# Editing a minibinder against a SiaC family protein

The target is a SiaC family regulatory phosphoprotein domain-containing protein from Chlorobiales, possibly a single domain of it. The site is a mostly helical surface with a loop at one edge, and the binder is a helical protein of 78 residues.

Target sequence: MNNLSVNPTKTTPQISFNADSGVLEVSGQSYPESAVEFYQPIMDWLNQFFSNSTKQVELNFKLNYFNTSSSKCILNILRLFEKAHAEGKPVKVNWYHHEADEQMQETGEEFAEHLTMPFKVISFK

Starting binder: SEKEELKKEIIELIERFAEKYEDFIKKIKELKEESKKSGDKEPSAEEAKRYVDQFQVIAIIHADKLQILKEELEKANQ

Here is the predicted structure of the unmutated complex.
């Protein structure tokens, strides 16, 4: 299947999903006018990806900000991974934050607390 | 039993959310006190918005997990 690549804008993150490596990345910031419309192609791609039986998949979040409507879409993505994990698929999530970004750190820890799949909160300088 | 474990998880989730709500209230109260000390110049309204946005994310996460546990408990009762 094809990779998914979306260039960042002022209000939307960069999307870099590599089907061959299983390395999926969401980076930047997210406050689109319609989070549902922005994230729908991402959800469609992920549903197709998990249907095609893949080995290991790693989802990396490198966000410095996102609004409430985006948080619902991000949670839907995480639930899709949690379902794949429950089905025995090898998934993991890495939530990156700048070491000075306490809010993004706490948000990642909050997500991790409510999920059973491998989920790491990773600080960087 | 499975039912008793689910009930315990629901209670713990509610208790954790209550703690998050209390922490949010404390942060807002502290921000109001700091604004009064700094006079009219400090950007406390922008910081308050940041805390509100974060609490809304926490609330969304907790509501989602609560719904899942509620559905599991309903299935365990059938």
């Amino acid at each position: 299947m094809n990779n998914l690549s979306v260039n960042p804008t002022k209000t939307t993150p960069q999307i870099s999903f590599n089907a061959d490596s299983g390395v999926l990345e969401v980076s930047g910031q997210s406050y689109p006018e319609s989070a549902v419309e922005f994230y729908q192609p991402i959800m469609d791609w992920l549903n197709q990806f998990f249907s095609n039986s893949t080995k290991q998949v790693e989802l990396n979040f490198k966000l410095n900000y996102f609004n409430t409507s985006s948080s619902k879409c991000i949670l839907n993505i995480l639930r899709l991974f949690e379902k794949a994990h429950a089905e025995g698929k090898p998934v993991k999530v890495n939530w990156y934050h700048h070491e000075a970004d306490e809010q993004m750190q706490e948000t990642g820890e909050e997500f991790a607390e409510h999920l059973t799949m491998p989920f790491k909160v990773i600080s960087f300088k | 039993s499975e039912k008793e474990e689910l009930k315990k998880e629901i209670i713990e989730l509610i208790e954790r959310f209550a703690e998050k709500y209390e922490d949010f209230i404390k942060k807002i109260k502290e921000l109001k006190e700091e604004s009064k000390k700094s006079g009219d110049k400090e950007p406390s309204a922008e910081e308050a918005k940041r805390y509100v946005d974060q609490f809304q994310v926490i609330a969304i996460i907790h509501a989602d997990k609560l719904q899942i546990l509620k559905e599991e408990l309903e299935k365990a009762n059938q």

On the target, loop residues Tyr65, Phe66 and Asn67 lead into a helical stretch bearing Thr68, Ser71, Lys72, Leu75 and Arg79. A second stretch, rich in glutamate, runs from Gln103 to His114.

All structures and outcomes here come from computation, not from experiment. Each trial is compared with the parent, the best design up to that point.

## Trial 1: L13N and Y51K

What follows when L13N and Y51K make two binder positions more polar?

Prediction: The modelled interaction gets weaker. Binder Leu13 only grazes target His114, and Asn13 has no lasting contact, while position 51 brushes target Gln103 with either side chain. These marginal contacts explain little, though elsewhere binder Gln54 loses its hydrogen bond to the backbone of target Gln103.

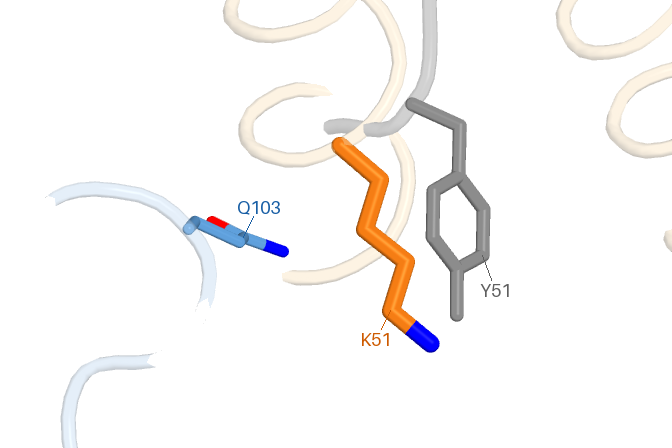
Y51K beside target Gln103, with the old side chain in gray, the new one in orange and the target in blue. Only one of the repeated predictions is pictured each time, with dashes for its possible hydrogen bonds; the discussion ignores those that don't recur across predictions.

## Trial 2: D53H and H62F

How do D53H and H62F, both in the binder's second helix, affect the complex?

Prediction: The pair is strongly favored by the calculation and becomes the parent. Binder Asp53 hardly reaches target Tyr65, whereas His53 lies against target Tyr65 and Asn67 and hydrogen-bonds to the Phe66 backbone. Binder Phe62 gives up histidine's hydrogen bonds to target Glu110 and His114 but packs against both. Ring packing plausibly suits both spots, although neither edit can be credited alone.

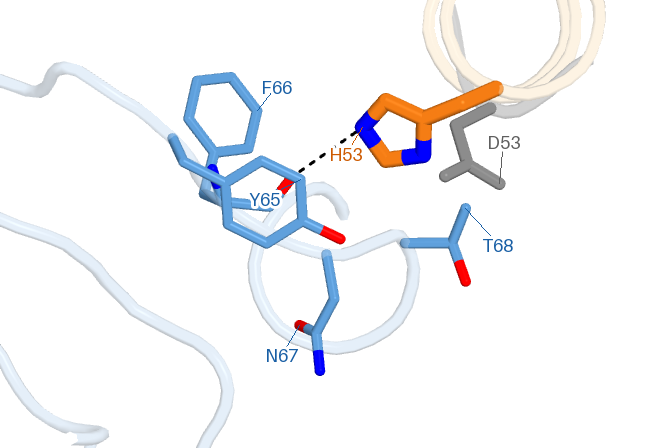
D53H with target Tyr65, Phe66, Asn67 and Thr68.

## Trial 3: I58T and I61K

What happens when I58T and I61K replace two isoleucines?

Prediction: The variant is a far poorer predicted binder, with no reliable placement on the target. In the parent, binder Ile58 rests on target Glu110, and binder Ile61 on target Glu110, Phe111 and His114. A hydroxyl and a charge are probably costly to bury here.

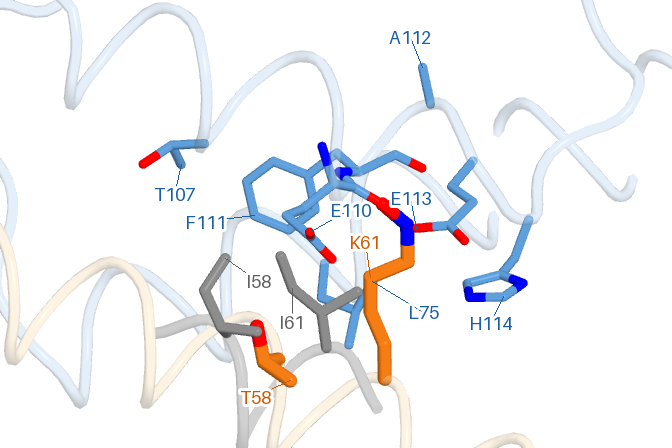
I61K and I58T among target residues including Glu110, Phe111 and His114.

## Trial 4: Q54T and V57Y

Q54T shortens one side chain and V57Y enlarges another. What is the net effect?

Prediction: Predicted affinity decreases sharply. Binder Thr54 lacks glutamine's hydrogen bonds to target Thr107 and the Gln103 backbone. Binder Tyr57 reaches further than valine and bonds to the backbone of target Phe66, but binder His53 loses its own bond there. The added contacts apparently do not repay those lost.

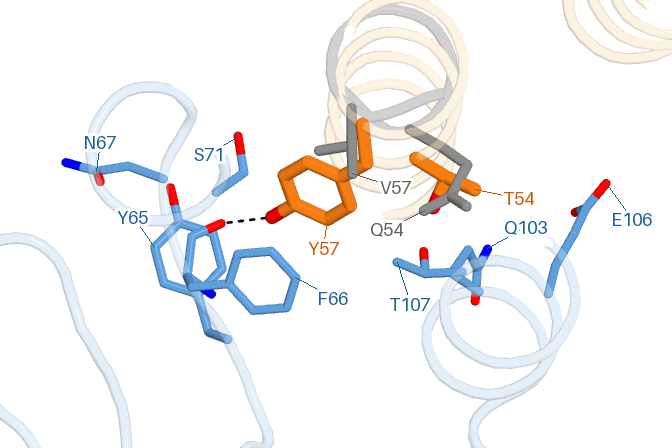
V57Y and Q54T near target Phe66, Ser71, Gln103 and Thr107.

## Trial 5: L13A and V57A

How does the design respond to the alanines of L13A and V57A?

Prediction: The modelled interaction gets much weaker. Binder Val57 sits against target Phe66, which Ala57 merely skims, and binder Ala13 loses a faint contact with target His114. Position 57 may need valine's intermediate size, although trimming Leu13 could also loosen the binder's own fold.

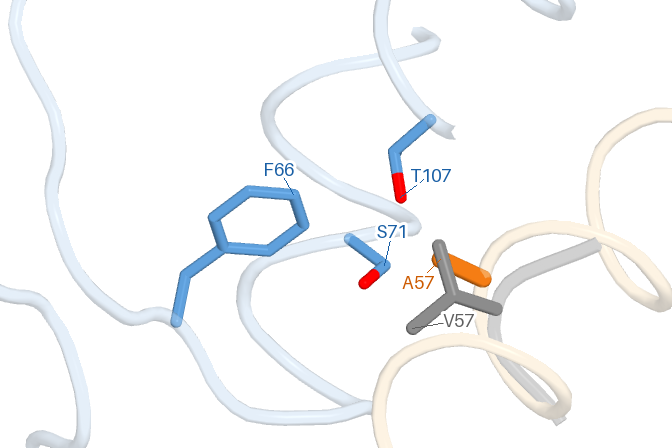
V57A with target Phe66, Ser71 and Thr107.

## Trial 6: Y51Q and N77L

What comes of Y51Q, at the interface rim, together with N77L, near the binder's end?

Prediction: Predicted affinity increases, and both edits are carried forward in the new parent. Binder Gln51 grazes target Gln103 just as tyrosine does, and position 77 has no persistent target contact before or after. Binder Ile60 gains packing against target Lys72, but the edited residues' own contacts do not explain the result.

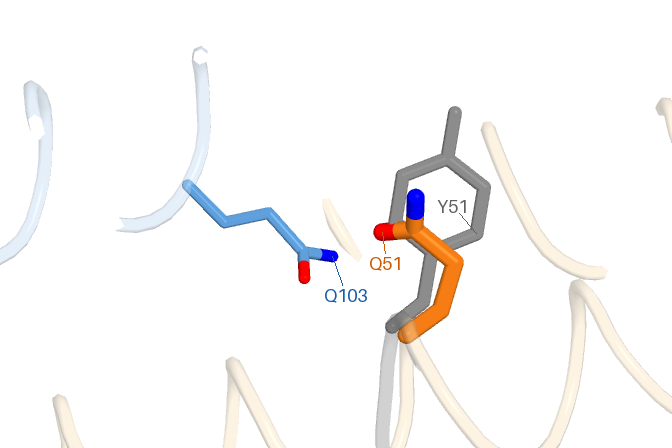
Y51Q beside target Gln103.

## Trial 7: S38T and Q54L

What does the calculation make of S38T with Q54L?

Prediction: It strongly disfavors them. Binder position 38 stays out of contact with the target. Binder Gln54 hydrogen-bonds to target Glu106, Thr107 and the Gln103 backbone, whereas Leu54 only leans on Glu106. Leucine's side chain cannot donate or accept hydrogen bonds, which is the likely cost.

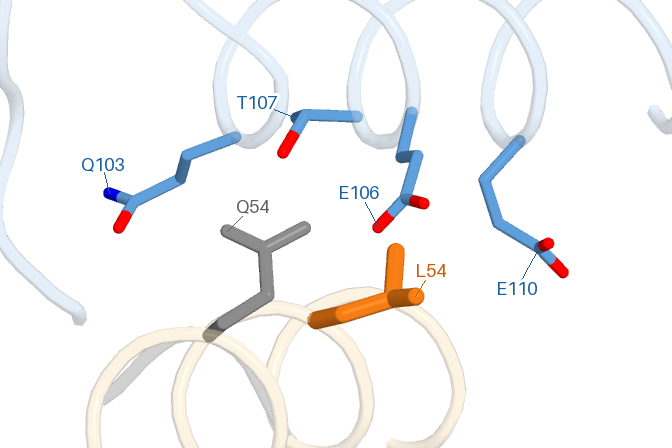
Q54L with target Gln103, Glu106, Thr107 and Glu110.

## Trial 8: Q54L and E72A

How does Q54L fare alongside E72A?

Prediction: This is a much poorer predicted binder than the parent. Binder position 72 engages the target with neither side chain, and Leu54 again trades glutamine's hydrogen bonds for packing on target Glu106. A similar outcome with a different companion edit points toward position 54.

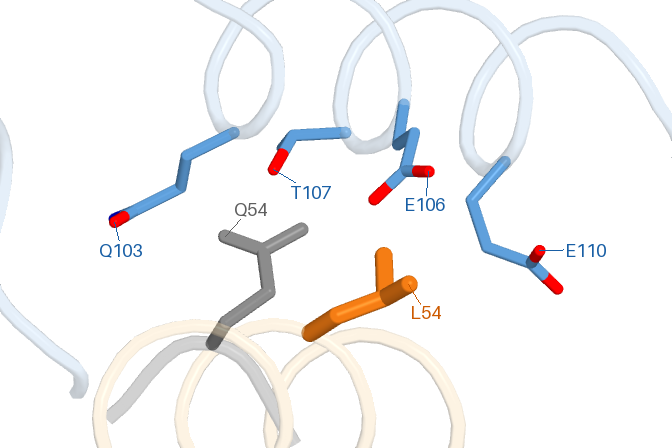
Q54L facing target Gln103, Glu106, Thr107 and Glu110.

## Trial 9: I58E and D64I

I58E adds an acidic group and D64I removes one. What results?

Prediction: Predicted affinity falls steeply, and no dependable complex emerges. In the parent, binder Ile58 lies against target Glu106 and Glu110, which would probably repel a glutamate. Binder Asp64 touches target Leu75 and forms a salt bridge with target Arg79, a pairing isoleucine cannot make.

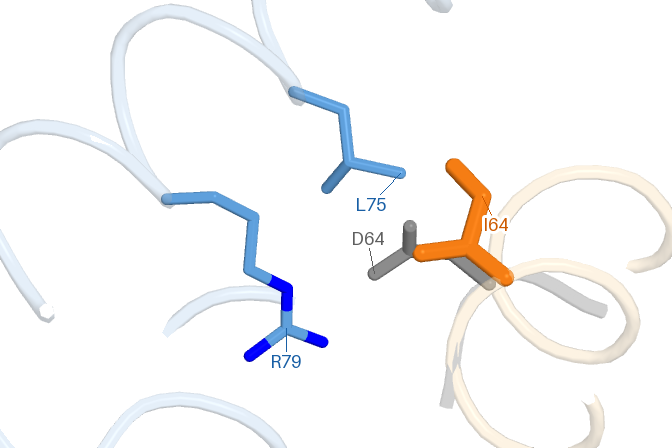
D64I laid onto the parent's pose, with target Leu75 and Arg79.

## Trial 10: Q54L and F62H

What if Q54L accompanies F62H, which restores the starting histidine?

Prediction: The modelled interaction weakens greatly. Binder Leu54 once more lacks glutamine's hydrogen bonds. Binder His62 keeps contact with target His114 but not phenylalanine's packing on target Glu110. Since the other Leu54 variants also fall far, the share due to F62H is unclear.

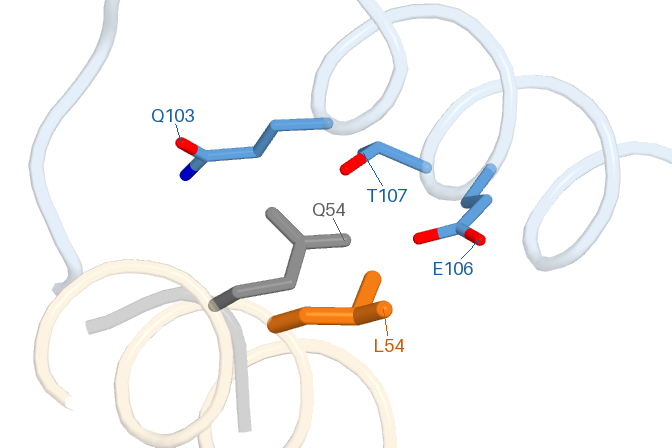
Q54L near target Gln103, Glu106 and Thr107.

## Trial 11: D64F and K65Q

What is the effect of neutralizing adjacent charges with D64F and K65Q?

Prediction: The pair is heavily disfavored by the calculation. Binder Phe64 packs against target Leu75 and Arg79, without aspartate's salt bridge. Binder Gln65 swaps lysine's contact with target His114 for a hydrogen bond to the backbone of target Glu110. Binder Glu71 now pairs with target Arg79, seemingly without making up the difference.

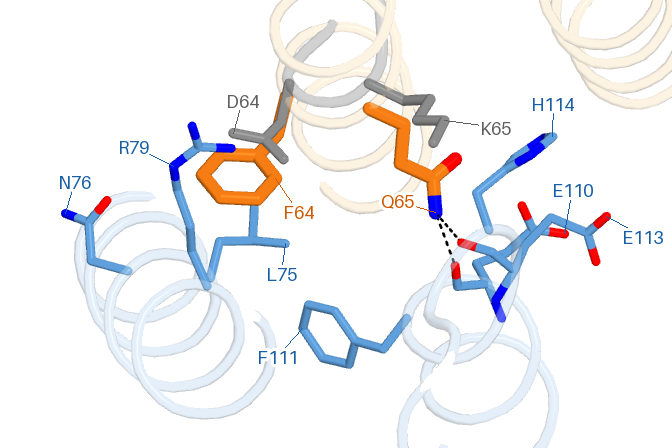
D64F and K65Q near target Leu75, Arg79, Glu110 and His114.

## Trial 12: K65V and I68E

How do K65V and I68E compare with the parent?

Prediction: They give a far poorer predicted binder whose position on the target is uncertain. The parent rests Lys65 on target His114 and Ile68 on target Arg79. A glutamate might be expected to pair with that arginine, but nonpolar packing may matter more, or the shorter Val65 may be responsible.

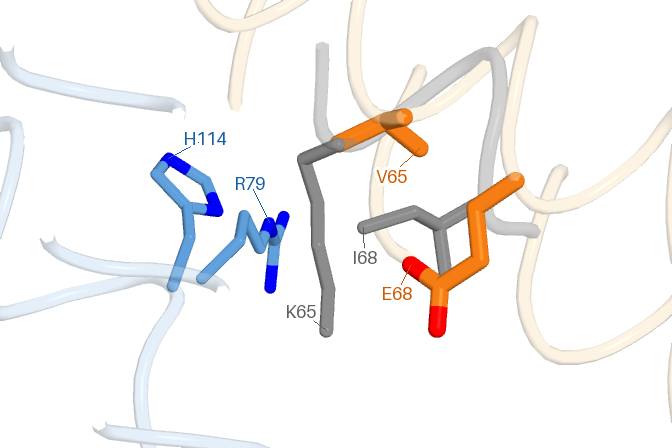
I68E and K65V with target Arg79 and His114.

## Trial 13: Q54R and I68G

Q54R brings a positive charge toward the acidic stretch, while I68G removes a side chain. What is the outcome?

Prediction: Predicted affinity decreases greatly. Binder Arg54 forms a salt bridge with target Glu106 but lacks glutamine's bonds to target Gln103 and Thr107. Binder Gly68 loses the packing on target Arg79 and may destabilize its helix. Either edit could account for the drop.

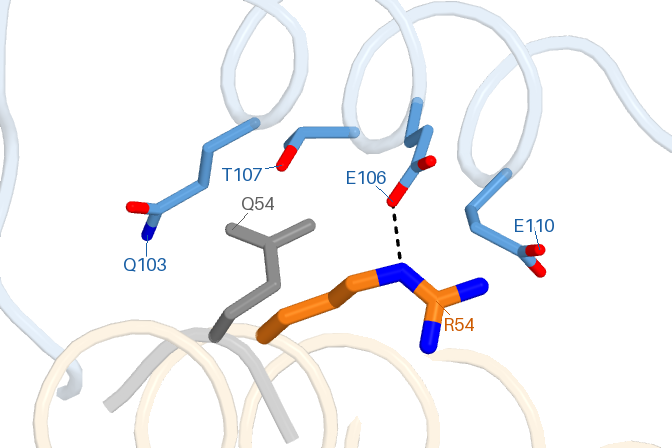
Q54R with target Gln103, Glu106, Thr107 and Glu110.

## Trial 14: R50A and K65D

What happens when R50A and K65D make the binder more negative?

Prediction: The modelled interaction becomes far weaker. Binder Ala50 loses the backbone hydrogen bond to target Gln103, and position 65 leaves target His114 to pair, as aspartate, with target Arg79. The binder shifts, and its Arg16 and Lys20 lose salt bridges while its Lys27 gains others. The new charge pattern may draw it into a less suitable position.

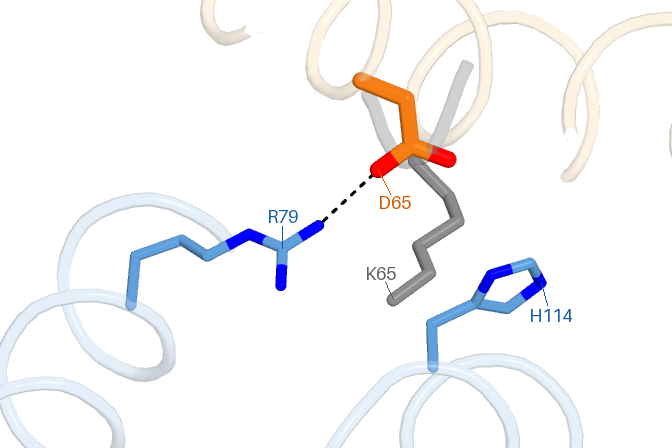
K65D with target Arg79 and His114.

## Trial 15: Q51H and D64M

Where do Q51H and D64M leave the design?

Prediction: It is a much poorer predicted binder. Binder position 51 still only brushes target Gln103. Binder Met64 lies against target Leu75 and Arg79 but cannot form aspartate's salt bridge, the likeliest cause. Binder Val57 also loses its packing on target Phe66.

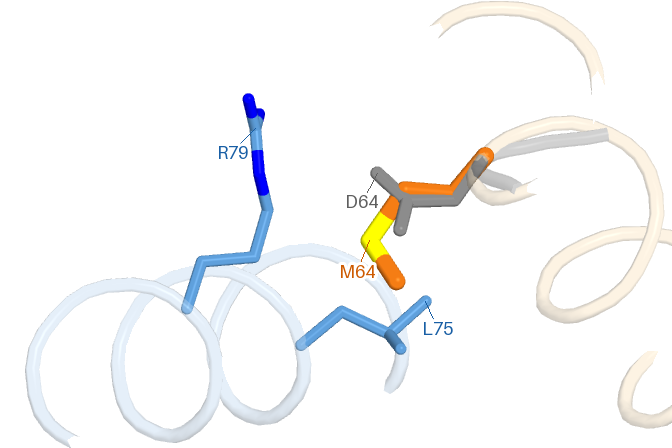
D64M beside target Leu75 and Arg79.

## Trial 16: L13S and Q56S

What do the two serines of L13S and Q56S do?

Prediction: The calculation disfavors them by a wide margin. Binder Gln56 rests on target Thr68, which Ser56 scarcely reaches. Binder Ser13 loses a faint contact with target His114, and nearby binder Arg16 and Lys20 lose salt bridges. Leu13 may help hold the first helix in place, but its effect is not isolated.

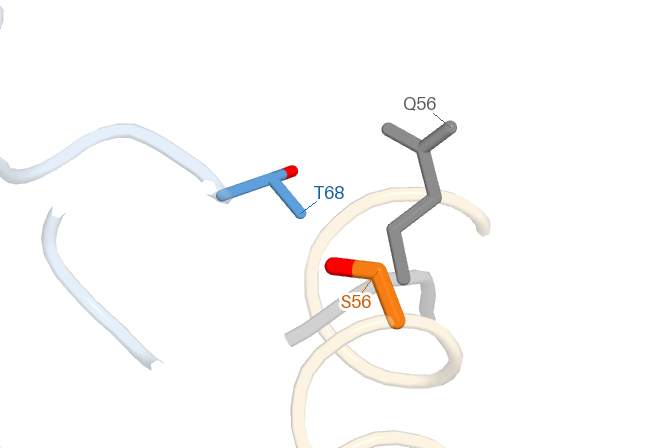
Q56S beside target Thr68.

## Trial 17: Q54E and D64S

Q54E and D64S keep both positions polar. How does the design fare?

Prediction: Predicted affinity drops sharply, and no trustworthy arrangement is found. Binder Glu54 would put a negative charge by target Glu106 and lose the amide's ability to donate hydrogen bonds. Binder Ser64 cannot form a salt bridge with target Arg79. Polarity alone appears insufficient.

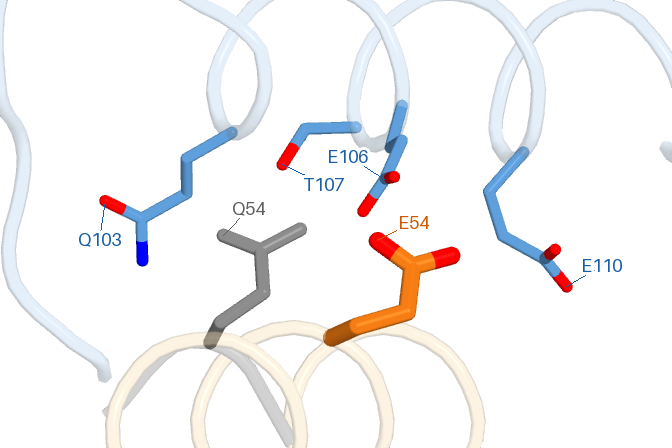
Q54E with target Gln103, Glu106, Thr107 and Glu110.

## Trial 18: R16K and F62Q

What follows from the charge-preserving R16K combined with F62Q?

Prediction: The modelled interaction gets weaker. Binder Arg16 engages target Glu110, Glu113 and His114, whereas Lys16 only pairs with Glu113. Binder Gln62 hydrogen-bonds to target Glu110 but loses phenylalanine's packing on His114. Binder Ile61 also leaves that histidine, so reduced coverage of it is a plausible cause.

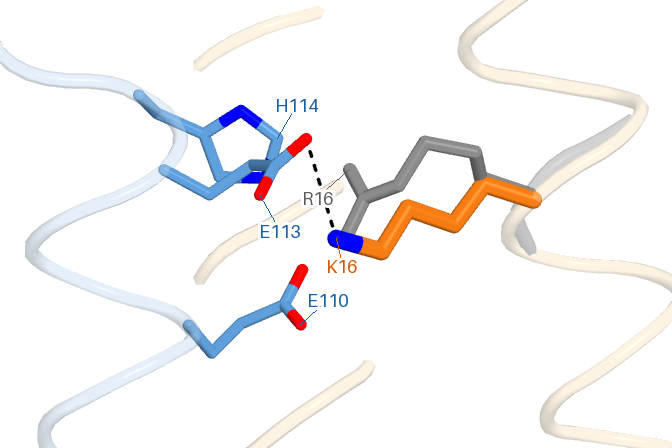
R16K with target Glu110, Glu113 and His114.

## Trial 19: R50V and D64A

What results when R50V and D64A replace charges with small nonpolar groups?

Prediction: The variant is strongly disfavored by the calculation. Binder Val50 touches target Gln103 without the parent's backbone hydrogen bond. Binder Ala64 hardly reaches target Leu75 and loses the salt bridge to target Arg79, which probably contributes, as with the other replacements of Asp64.

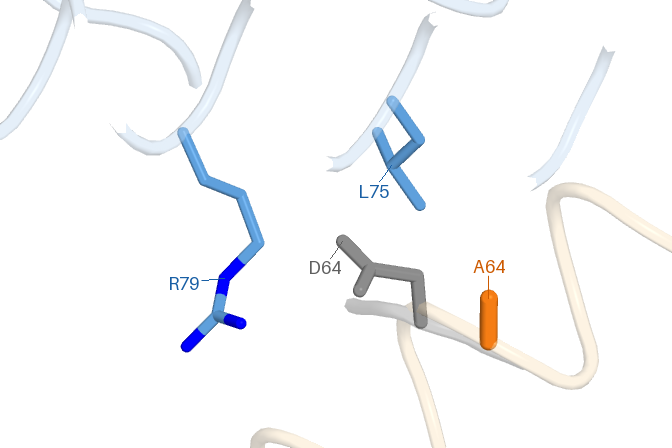
D64A with target Leu75 and Arg79.

## The resulting design

The best design is that of trial 6, carrying Y51Q, D53H, H62F and N77L. It is a far better predicted binder than the start, and its interface is modelled with confidence.

Final binder: SEKEELKKEIIELIERFAEKYEDFIKKIKELKEESKKSGDKEPSAEEAKRQVHQFQVIAIIFADKLQILKEELEKALQ

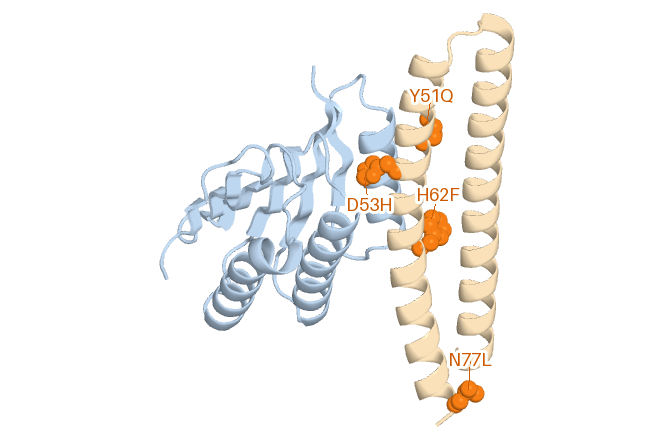
The final complex, with the target in pale blue, the binder in pale orange and the side chains that differ from the start as orange spheres.

## What this target wants from a binder

The predictions favor a helix with a nonpolar middle flanked by specific polar contacts. Because the edits come in pairs, each position's role is an inference.

The most consistent preferences are for binder Gln54, whose amide bonds to target Gln103, Glu106 and Thr107, and binder Asp64, which pairs with target Arg79. Between them, binder Val57, Ile58, Ile60 and Ile61 supply branched nonpolar packing, which Ile68 extends. Rings are favored jointly at binder positions 53 and 62: histidine against the target loop, and phenylalanine against target Glu110 and His114. From the first helix, binder Arg16 and Lys20 complement the target's glutamates.

The predictions argue against trading the amide at binder position 54 or the acid at 64 for extra packing, placing charges at 58 or 61, and markedly resizing Val57. Variants that replace binder Leu13, Arg16, Arg50, Gln56, Lys65 or Ile68 are also disfavored, so these are best kept until tested singly.